# Fitting a Helical Minibinder to an Acid Beside a Greasy Groove

A glutamate gives this target site its character: it is an acid bordering a patch made largely of nonpolar side chains. A binder here has to answer a negative charge and cover grease at the same time. The target is a response regulatory domain-containing protein from Candidatus Dojkabacteria, and the binder is an 88-residue helical minibinder.

Target sequence: MDKPVIIQFDGDENYHTVVDLICFNMDLEVSRHANSIKSARRIFADIEDGKLKPTIAIVASFLERDHRDGSIVAKKLREIAPDIKIIGYTVIEDEDWYDELAVKSNRNPEKTVIDVLARLTRHSFKSSNVPV

Starting design: HKETKKEKKERKAQFKENVKKAKKLIKRLNALIRSPGISKADKKDIRVIIKVLKKPISTKMSNVAFMAVLRMVESVIELLEKIAAANA

A model of the two together, with the target as the first chain:
Amino acid sequence: MDKPVIIQFDGDENYHTVVDLICFNMDLEVSRHANSIKSARRIFADIEDGKLKPTIAIVASFLERDHRDGSIVAKKLREIAPDIKIIGYTVIEDEDWYDELAVKSNRNPEKTVIDVLARLTRHSFKSSNVPV
Amino acid sequence: HKETKKEKKERKAQFKENVKKAKKLIKRLNALIRSPGISKADKKDIRVIIKVLKKPISTKMSNVAFMAVLRMVESVIELLEKIAAANA
Repeated sequence: MDKPVIIQFDGDENYHTVVDLICFNMDLEVSRHANSIKSARRIFADIEDGKLKPTIAIVASFLERDHRDGSIVAKKLREIAPDIKIIGYTVIEDEDWYDELAVKSNRNPEKTVIDVLARLTRHSFKSSNVPV
Repeated sequence: HKETKKEKKERKAQFKENVKKAKKLIKRLNALIRSPGISKADKKDIRVIIKVLKKPISTKMSNVAFMAVLRMVESVIELLEKIAAANA
């Protein structure tokens, strides 16, 4: 994969920080974050205009309204970026809107995202203290 | 499920512990900035991490995510401390 272009949709900005730090450790970068429908629409417009060409999206079930926000975001992304890989960053398993699940566990939510990103990007987490 | 009075007290106590740990991590990060064994590029990254640890959580505190941030920062610090020691 050429250099990944990663975007994130999550109503909880703390998980923006978690994923940003993970990406620092993996020599990756999250190019855009959204925590609302309005900010998500700005990202969609930039994709439609060709200003942003994302290859990976990290999408939580909740953005602003309820737990169905993630599936709505994913549907839009597949329409405007059909080759995108969608990581569902959620506790909800066995749904069809994501390509990969990163379980948002109460113990080690960072571990699941590290594992999924390593598989998709072939970038490695560089710290010897990777949570297990 | 609505947060009970007891749960709110426990959440606030955990947040205070997380802030205390963040302050300890900031001390270690500041020491790394002063280290001659750490590259200029890595010092720039350290300053970003310090800003993240000092940033107020803007909408809702999530102790789970905050604790994950602290674990990730500590992992970065331990790696950088090894590098600094090796280059000393």

The glutamate is Glu110 of the target. In the starting design, the binder's Arg71 forms a salt bridge with it and also hydrogen-bonds to the backbone of the target's Arg107. Around this pair, the binder's third helix lies against the target's Val18, Leu21, Ile22 and Phe125, while its second helix adds Ile49 against Leu21. A loop holding binder residues 61 and 62 joins the two helices near the target's Asn14.

Structures and binding effects alike are a prediction model's reasonable guesses, not laboratory measurements. Each design below is made from the running best and compared with it.

## Along the third helix, from Asn14 to Lys126 and Glu110

Problem: Binder Ala65, early in the third helix, packs against the target's Asn14 and Tyr15. Val76, further along, has no lasting target contact. What do the substitutions A65Y and V76Q do together?

Solution: The design is inferior by the score, and the running best stays. The model no longer settles on a placement it trusts, so there are no new contacts to read. Tyrosine's bulk in alanine's place may be part of the trouble, but the two substitutions are not separated.

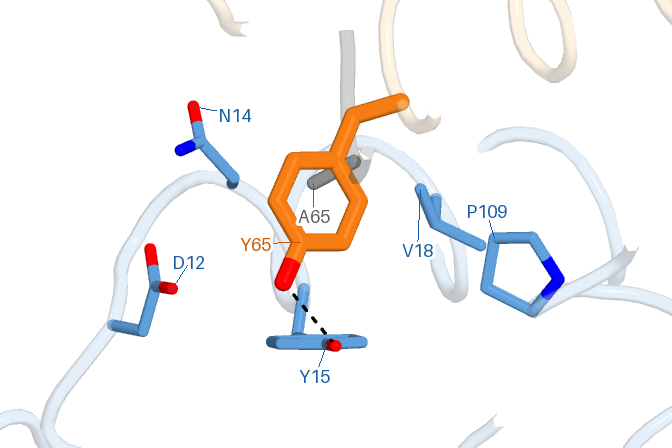
Close-up of A65Y with the target's Asp12, Asn14, Tyr15, Val18 and Pro109; the old side chain is gray, the new one orange and the target's residues blue. Only one of the repeated predictions is pictured each time, with dashes for its possible hydrogen bonds; the text follows the consensus of the predictions, so the two can differ.

Problem: Binder Leu79, near the end of the third helix, packs on the target's Lys126. Does L79N, a polar side chain in place of a greasy one, matter here?

Solution: Computed binding is essentially unchanged, so the running best is kept. Asn79 only grazes Lys126 and Ser127, and binder Met72 loses its packing on Phe125. Perhaps a site beside a charged lysine has no strong need for a nonpolar partner.

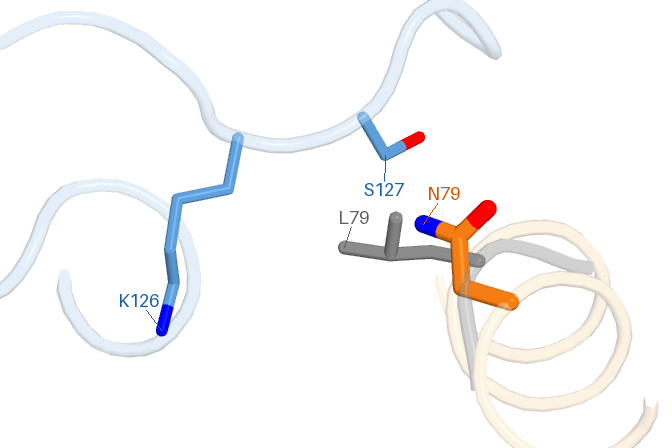
Close-up of L79N with the target's Lys126 and Ser127.

Problem: Binder Arg71 holds the salt bridge to the target's Glu110 and the hydrogen bond to the backbone of Arg107. What follows from R71P?

Solution: Predicted affinity falls heavily, and the running best does not change. No trustworthy placement remains from which to read contacts. Proline carries no charge to answer Glu110 and tends to disrupt helices, which probably accounts for the loss.

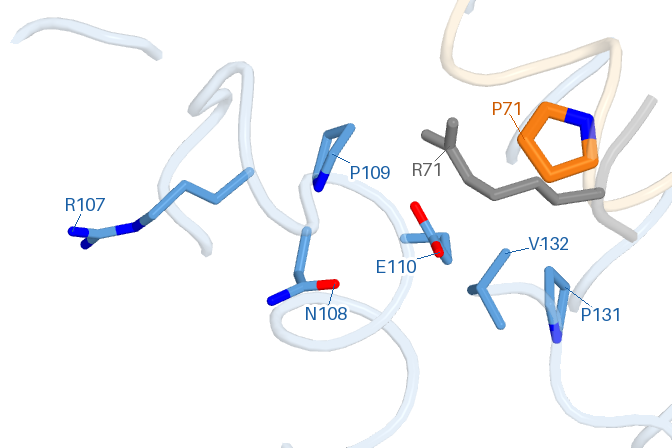
Close-up of R71P with the target's Arg107, Asn108, Pro109, Glu110, Pro131 and Val132.

## The end of the second helix and the loop near Asn14

Problem: Binder Ile57, at the end of the second helix, makes only slight contact with the target's Asn14. How does I57H compare?

Solution: The two designs are level by the score, and the running best stays in place. His57 touches Asn14 as lightly as isoleucine did, which fits a position that contributes little.

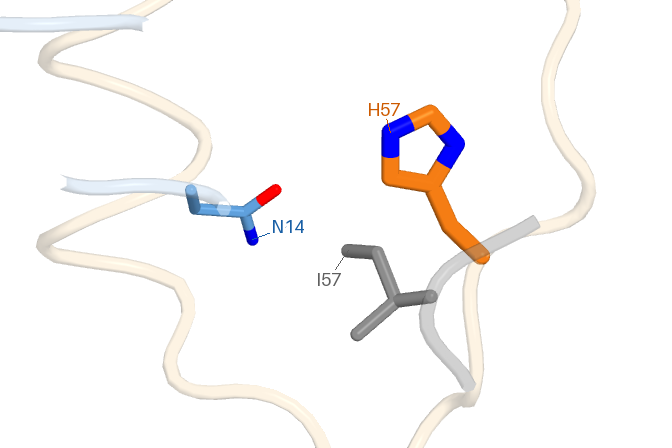
Close-up of I57H with the target's Asn14, the old binder laid onto the new pose.

Problem: Binder Met61, in the loop, also brushes the target's Asn14. What does M61N change?

Solution: Computed binding goes up by a large margin, and this design becomes the running best. Yet Asn61 touches Asn14 no more firmly than methionine did. The contacts do not explain the gain.

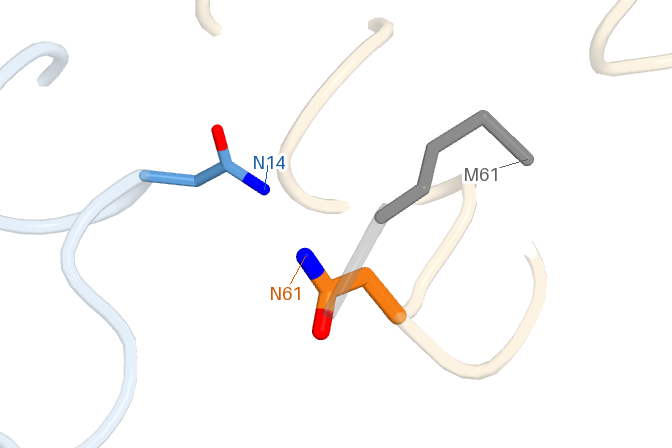
Close-up of M61N with the target's Asn14.

## The far turns of the third helix, and the loop again

Problem: In the running best, binder Val76 packs on the target's Leu21 and Phe24, and Leu80 lightly meets Phe24. Do the substitutions V76I and L80I, which keep both sites nonpolar, alter the fit?

Solution: Predicted affinity holds about steady, so the running best is retained. Ile76 now just reaches Asn25, and Ile80 has no lasting contact. Elsewhere, Val48 packs on Phe24, Asn61 packs on Asp12, and the backbone of Ser62 hydrogen-bonds to Asp12, while Ile49 leaves Leu21 and Val69 leaves Asn14. These gains and losses may roughly cancel.

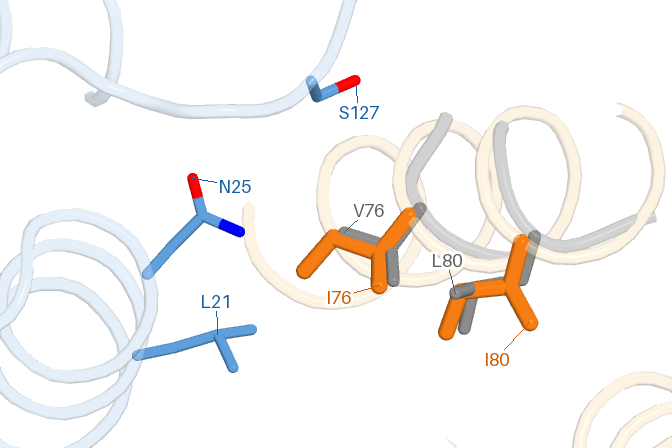
Close-up of V76I and L80I with the target's Leu21, Asn25 and Ser127, the old binder laid onto the new pose.

Problem: Binder Asn61 sits lightly against the target's Asn14. What does a large aromatic side chain do there, in N61W?

Solution: The design is far inferior by the score, and the running best stands. Trp61 does pack on Asn14, and Met72 gains Val18, but Val69 loses Asn14 and Glu78 loses its hydrogen bond to Asn129. Tryptophan's size may gain local contact at the expense of the fit elsewhere.

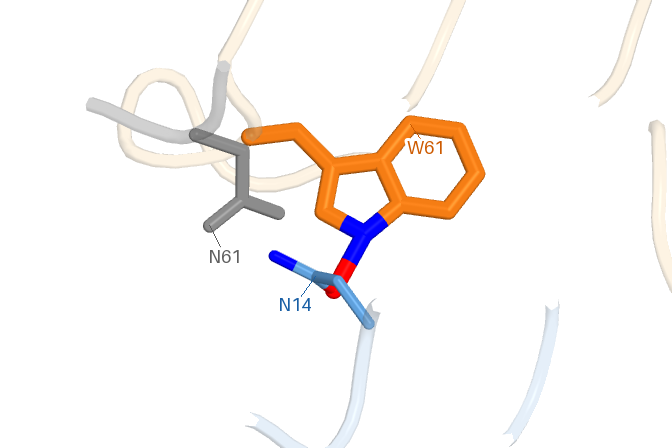
Close-up of N61W with the target's Asn14, the old binder laid onto the new pose.

Problem: Binder Ile57 has no lasting target contact in this comparison, and Lys82, late in the third helix, lightly touches the target's Ser128. What is the combined effect of I57M and K82R?

Solution: Computed binding goes down, and the running best is unchanged. Met57 brushes Asn14, Arg82 brushes Ser128 and Asn129, and Asn61 packs on Asp12. None of these contacts explains the decline, and it cannot be assigned to either substitution.

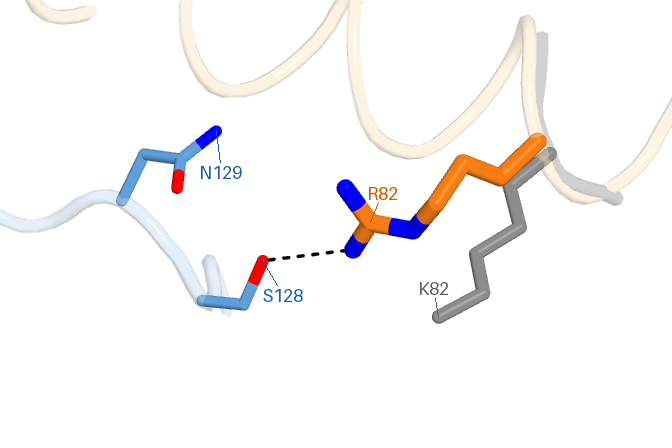
Close-up of K82R with the target's Ser128 and Asn129, the old binder laid onto the new pose.

## The third helix against Leu21, Asn14 and Glu110

Problem: Binder Val73 lightly touches the target's Leu21. Does V73L, a longer nonpolar side chain, improve the match?

Solution: Predicted affinity falls far, leaving the running best as it was. Leu73 packs on Leu21, but the whole pose shifts. Ser62 gains backbone hydrogen bonds to Asp12 and Asn14, and Asn61 packs on Asp12; Ile49 loses Leu21, Val69 loses Asn14 and Met72 loses Phe125. The added size may push neighboring contacts out of place.

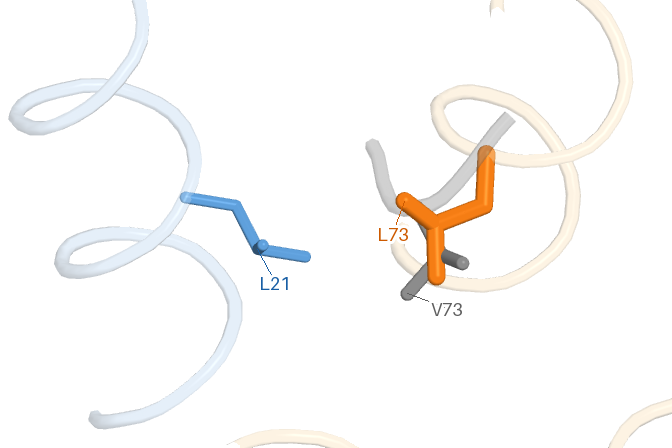
Close-up of V73L with the target's Leu21.

Problem: Binder Ala65 packs on the target's Asn14 and Tyr15. What does A65F do as a single substitution?

Solution: It is much inferior by the score, and the running best remains. Phe65 keeps both contacts and adds Val18. Ala68 gains Pro109 and Met72 gains Val18, but Val69 trades Asn14, Thr17 and Val18 for Leu21. The larger ring probably crowds a place that suits a small side chain.

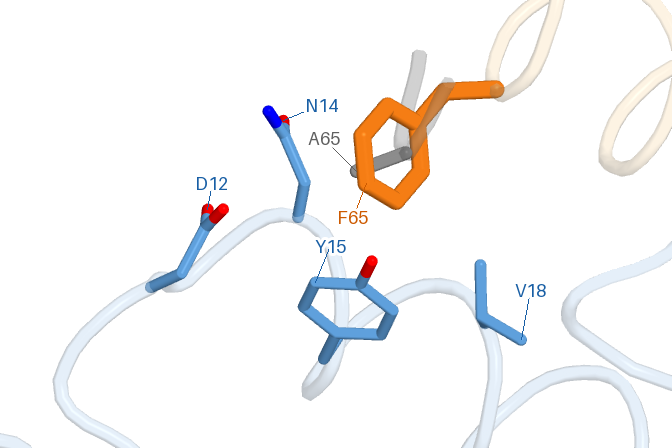
Close-up of A65F with the target's Asp12, Asn14, Tyr15 and Val18.

Problem: Binder Arg71 again faces the target's Glu110 and the backbone of Arg107. Can a polar but uncharged side chain serve, as in R71Q?

Solution: Computed binding drops sharply, so the running best is not replaced. Gln71 keeps no lasting contact, and the pose shifts. Val52 gains Leu21, Asn61 packs on Asp12 and the backbone of Ser62 bonds to Asp12, while Ile49, Val69 and Met72 lose Leu21, Asn14 and Phe125 respectively. Glutamine cannot form a salt bridge with Glu110, a likely cause.

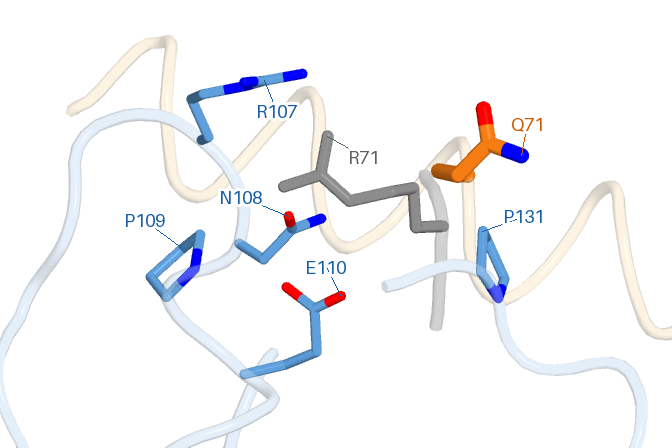
Close-up of R71Q with the target's Arg107, Asn108, Pro109, Glu110 and Pro131.

## The third helix and its polar edge

Problem: Binder Phe66 grazes the target's Asn14, and Glu78 packs on and hydrogen-bonds to Asn129. What happens with F66S and E78I together?

Solution: Predicted affinity falls by a wide margin, and the running best carries on. Neither new side chain holds a lasting target contact. Ala68 gains Pro109, but Val69 loses Asn14 and Val18. Isoleucine cannot replace glutamate's hydrogen bond, though the share owed to each substitution is unknown.

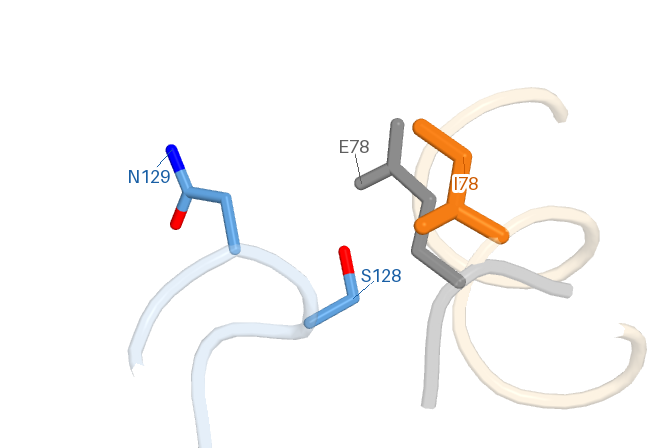
Close-up of E78I with the target's Ser128 and Asn129.

Problem: Binder Ser62 lightly touches the target's Asp12 and Asn14. Met72 packs on Leu21, Ile22, Glu110 and Phe125. How does the pair S62Q and M72H fare?

Solution: The design is far inferior by the score, and the running best is untouched. The model finds no placement it can stand behind, so no contacts can be compared. A more polar histidine may suit Met72's largely nonpolar surroundings poorly, but S62Q could also contribute.

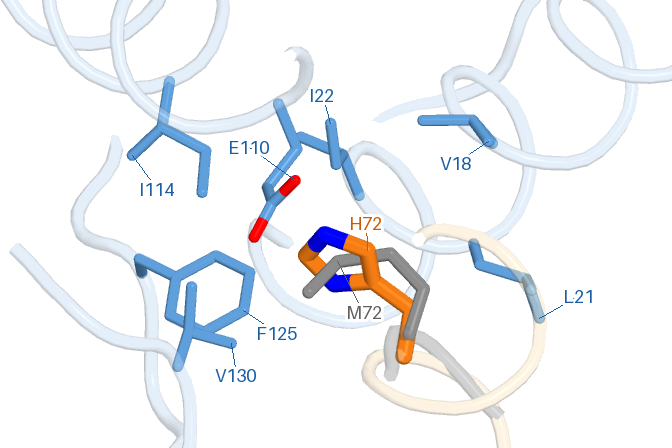
Close-up of M72H with the target's Val18, Leu21, Ile22, Glu110, Ile114, Phe125 and Val130.

Problem: Binder Val69 packs on the target's Asn14, Thr17 and Val18, and Ser75 brushes Asn25 and Phe125. What do two asparagines do here, through V69N and S75N?

Solution: Computed binding goes down steeply, and the running best holds. Yet polar contacts multiply. Asn69 hydrogen-bonds to the backbone of Asn14 and Val18 and packs on Thr17, Val18 and Leu21. Asn75 hydrogen-bonds to Asn25, to Ser128 and to the backbone of Lys126 and Ser128, and packs on Ser127. Met72 gains Val18, while Ile49 loses Leu21 and Glu78 loses its bond to Asn129. A polar amide beside Val18 and Leu21 may cost more than its bonds return, but the substitutions are not separated.

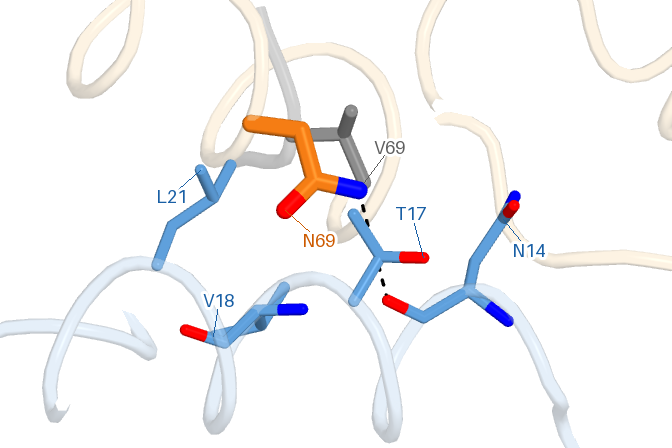
Close-up of V69N with the target's Asn14, Thr17, Val18 and Leu21.

## The second helix at Phe24, and the loop beside it

Problem: Binder Ile49, in the second helix, packs on the target's Leu21, while Pro56 has no lasting target contact. What changes with I49H and P56A?

Solution: Predicted affinity rises by a large margin, and this design is the new running best. His49 packs on Phe24 and hydrogen-bonds to Asn25. Asp45 gains a salt bridge with Lys126, Val48 packs on Phe24 and Val52 on Leu21, while Val69 loses Asn14, Thr17 and Val18. Histidine is both aromatic and polar, which plausibly suits this pair of neighbors. Ala56 still touches nothing steadily, but its share is not isolated.

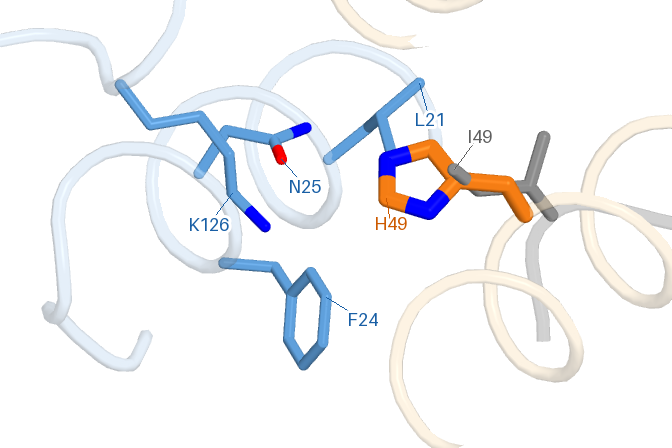
Close-up of I49H with the target's Leu21, Phe24, Asn25 and Lys126, the old binder laid onto the new pose.

Problem: Binder Asn61 now packs on the target's Asn14. What does N61M, which restores the starting residue, do beside His49 and Ala56?

Solution: The design is superior by the score, a plain gain, and becomes the running best. Met61 packs on Asn14 and Thr17. Lys55 gains a hydrogen bond to Thr17 and Ser62 one to Asn14, while Ala65 loses its packing on Asn14. Methionine's longer side chain may reach more of this surface in the new setting.

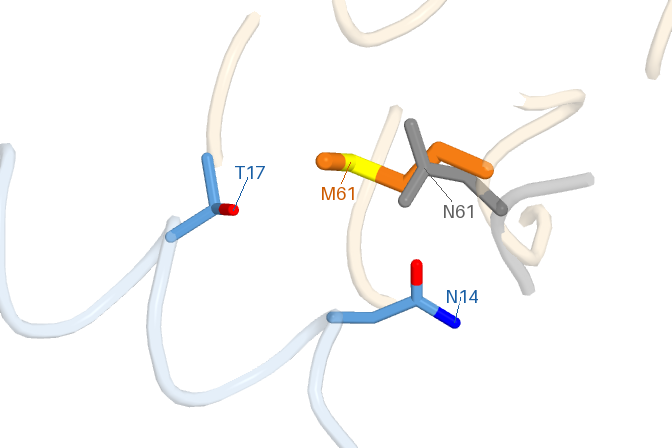
Close-up of N61M with the target's Asn14 and Thr17.

## The two ends of the third helix

Problem: Binder Ile83, near the end of the third helix, lightly touches the target's Val132. Does shortening it through I83V matter?

Solution: Computed binding stays about the same, and so does the running best. Val83 has no lasting target contact, but the contact it gives up was slight.

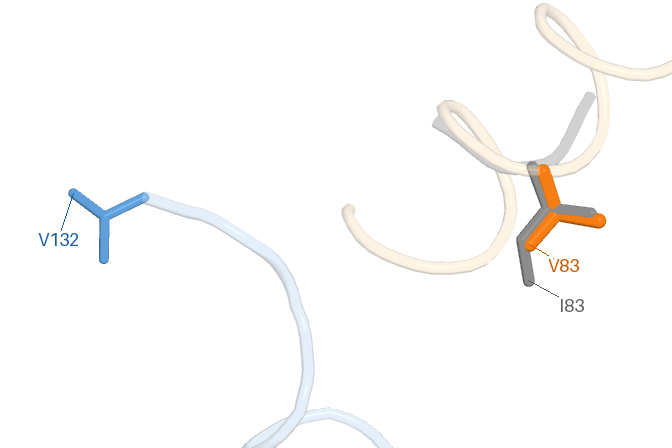
Close-up of I83V with the target's Val132.

Problem: Binder Ala65 lightly touches the target's Asn14, Tyr15 and Val18. What does a small but charged side chain do, in A65D?

Solution: Predicted affinity falls greatly, and the running best stays. The binder adopts a different pose, with Asp65 packing on Ile22 and Thr112 and hydrogen-bonding to the backbone of Val113. A negative charge probably suits the original, partly nonpolar setting badly.

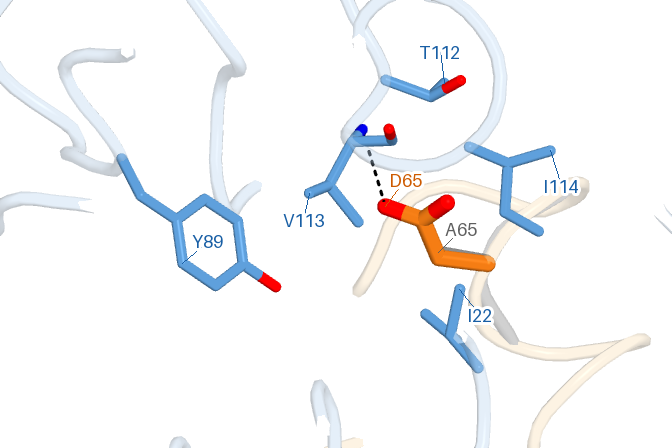
Close-up of A65D with the target's Ile22, Tyr89, Thr112, Val113 and Ile114, the old binder laid onto the new pose.

Problem: Binder Lys21, in the first helix, has no lasting target contact, while Leu79 packs on the target's Lys126 and Ser127. What do K21R and L79A do together?

Solution: The score puts the two designs level, so the running best is kept. Arg21 remains without a lasting contact. Ala79 keeps Ser127 but loses Lys126, as does Val76. The lost packing seems to be worth little here.

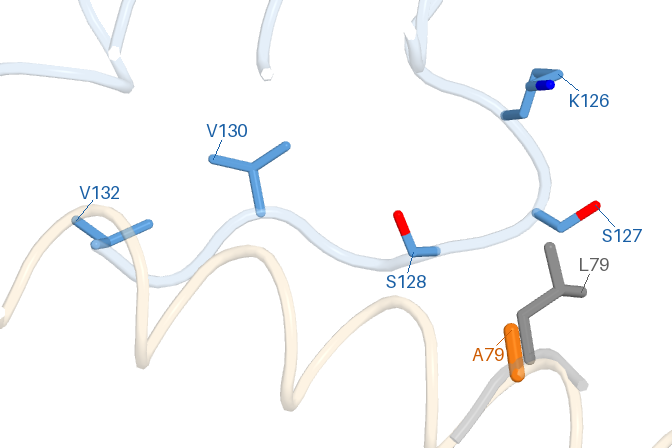
Close-up of L79A with the target's Lys126, Ser127, Ser128, Val130 and Val132.

## The final complex

The overall best is the design with His49, Ala56 and Met61. Since Met61 is the starting residue, only I49H and P56A separate it from the start, over which its predicted gain is large.

Final design: HKETKKEKKERKAQFKENVKKAKKLIKRLNALIRSPGISKADKKDIRVHIKVLKKAISTKMSNVAFMAVLRMVESVIELLEKIAAANA

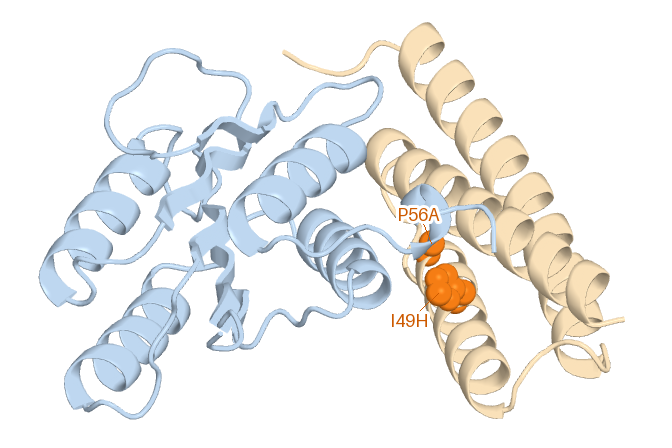
The whole final complex, with the target pale blue, the binder pale orange and the side chains that differ from the start shown as orange spheres.

## What this target wants from a binder

The predictions favor a positively charged arginine at binder position 71, facing the target's Glu110; neither proline nor neutral glutamine replaces it. They favor a small, uncharged residue at 65, where tyrosine (tested alongside V76Q), phenylalanine and aspartate all do worse. At 73, valine is preferred to the larger leucine.

Nonpolar Val69 and Met72 cover the groove around Val18, Leu21 and Phe125. Polar replacements there coincide with large predicted losses, though each came with a second substitution. In the second helix, His49 suits Phe24 and Asn25, with Asp45 answering Lys126; the contribution of P56A remains open.

Position 61 depends on its surroundings: asparagine is favored in the starting setting, methionine once His49 and Ala56 are present, and tryptophan does badly in the one setting tried. Position 79 is forgiving, and so is 83 toward valine. Above all, extra contacts or hydrogen bonds are a poor guide on their own: several designs gain them and still fall in predicted affinity when the rest of the interface moves or a polar group meets the greasy groove.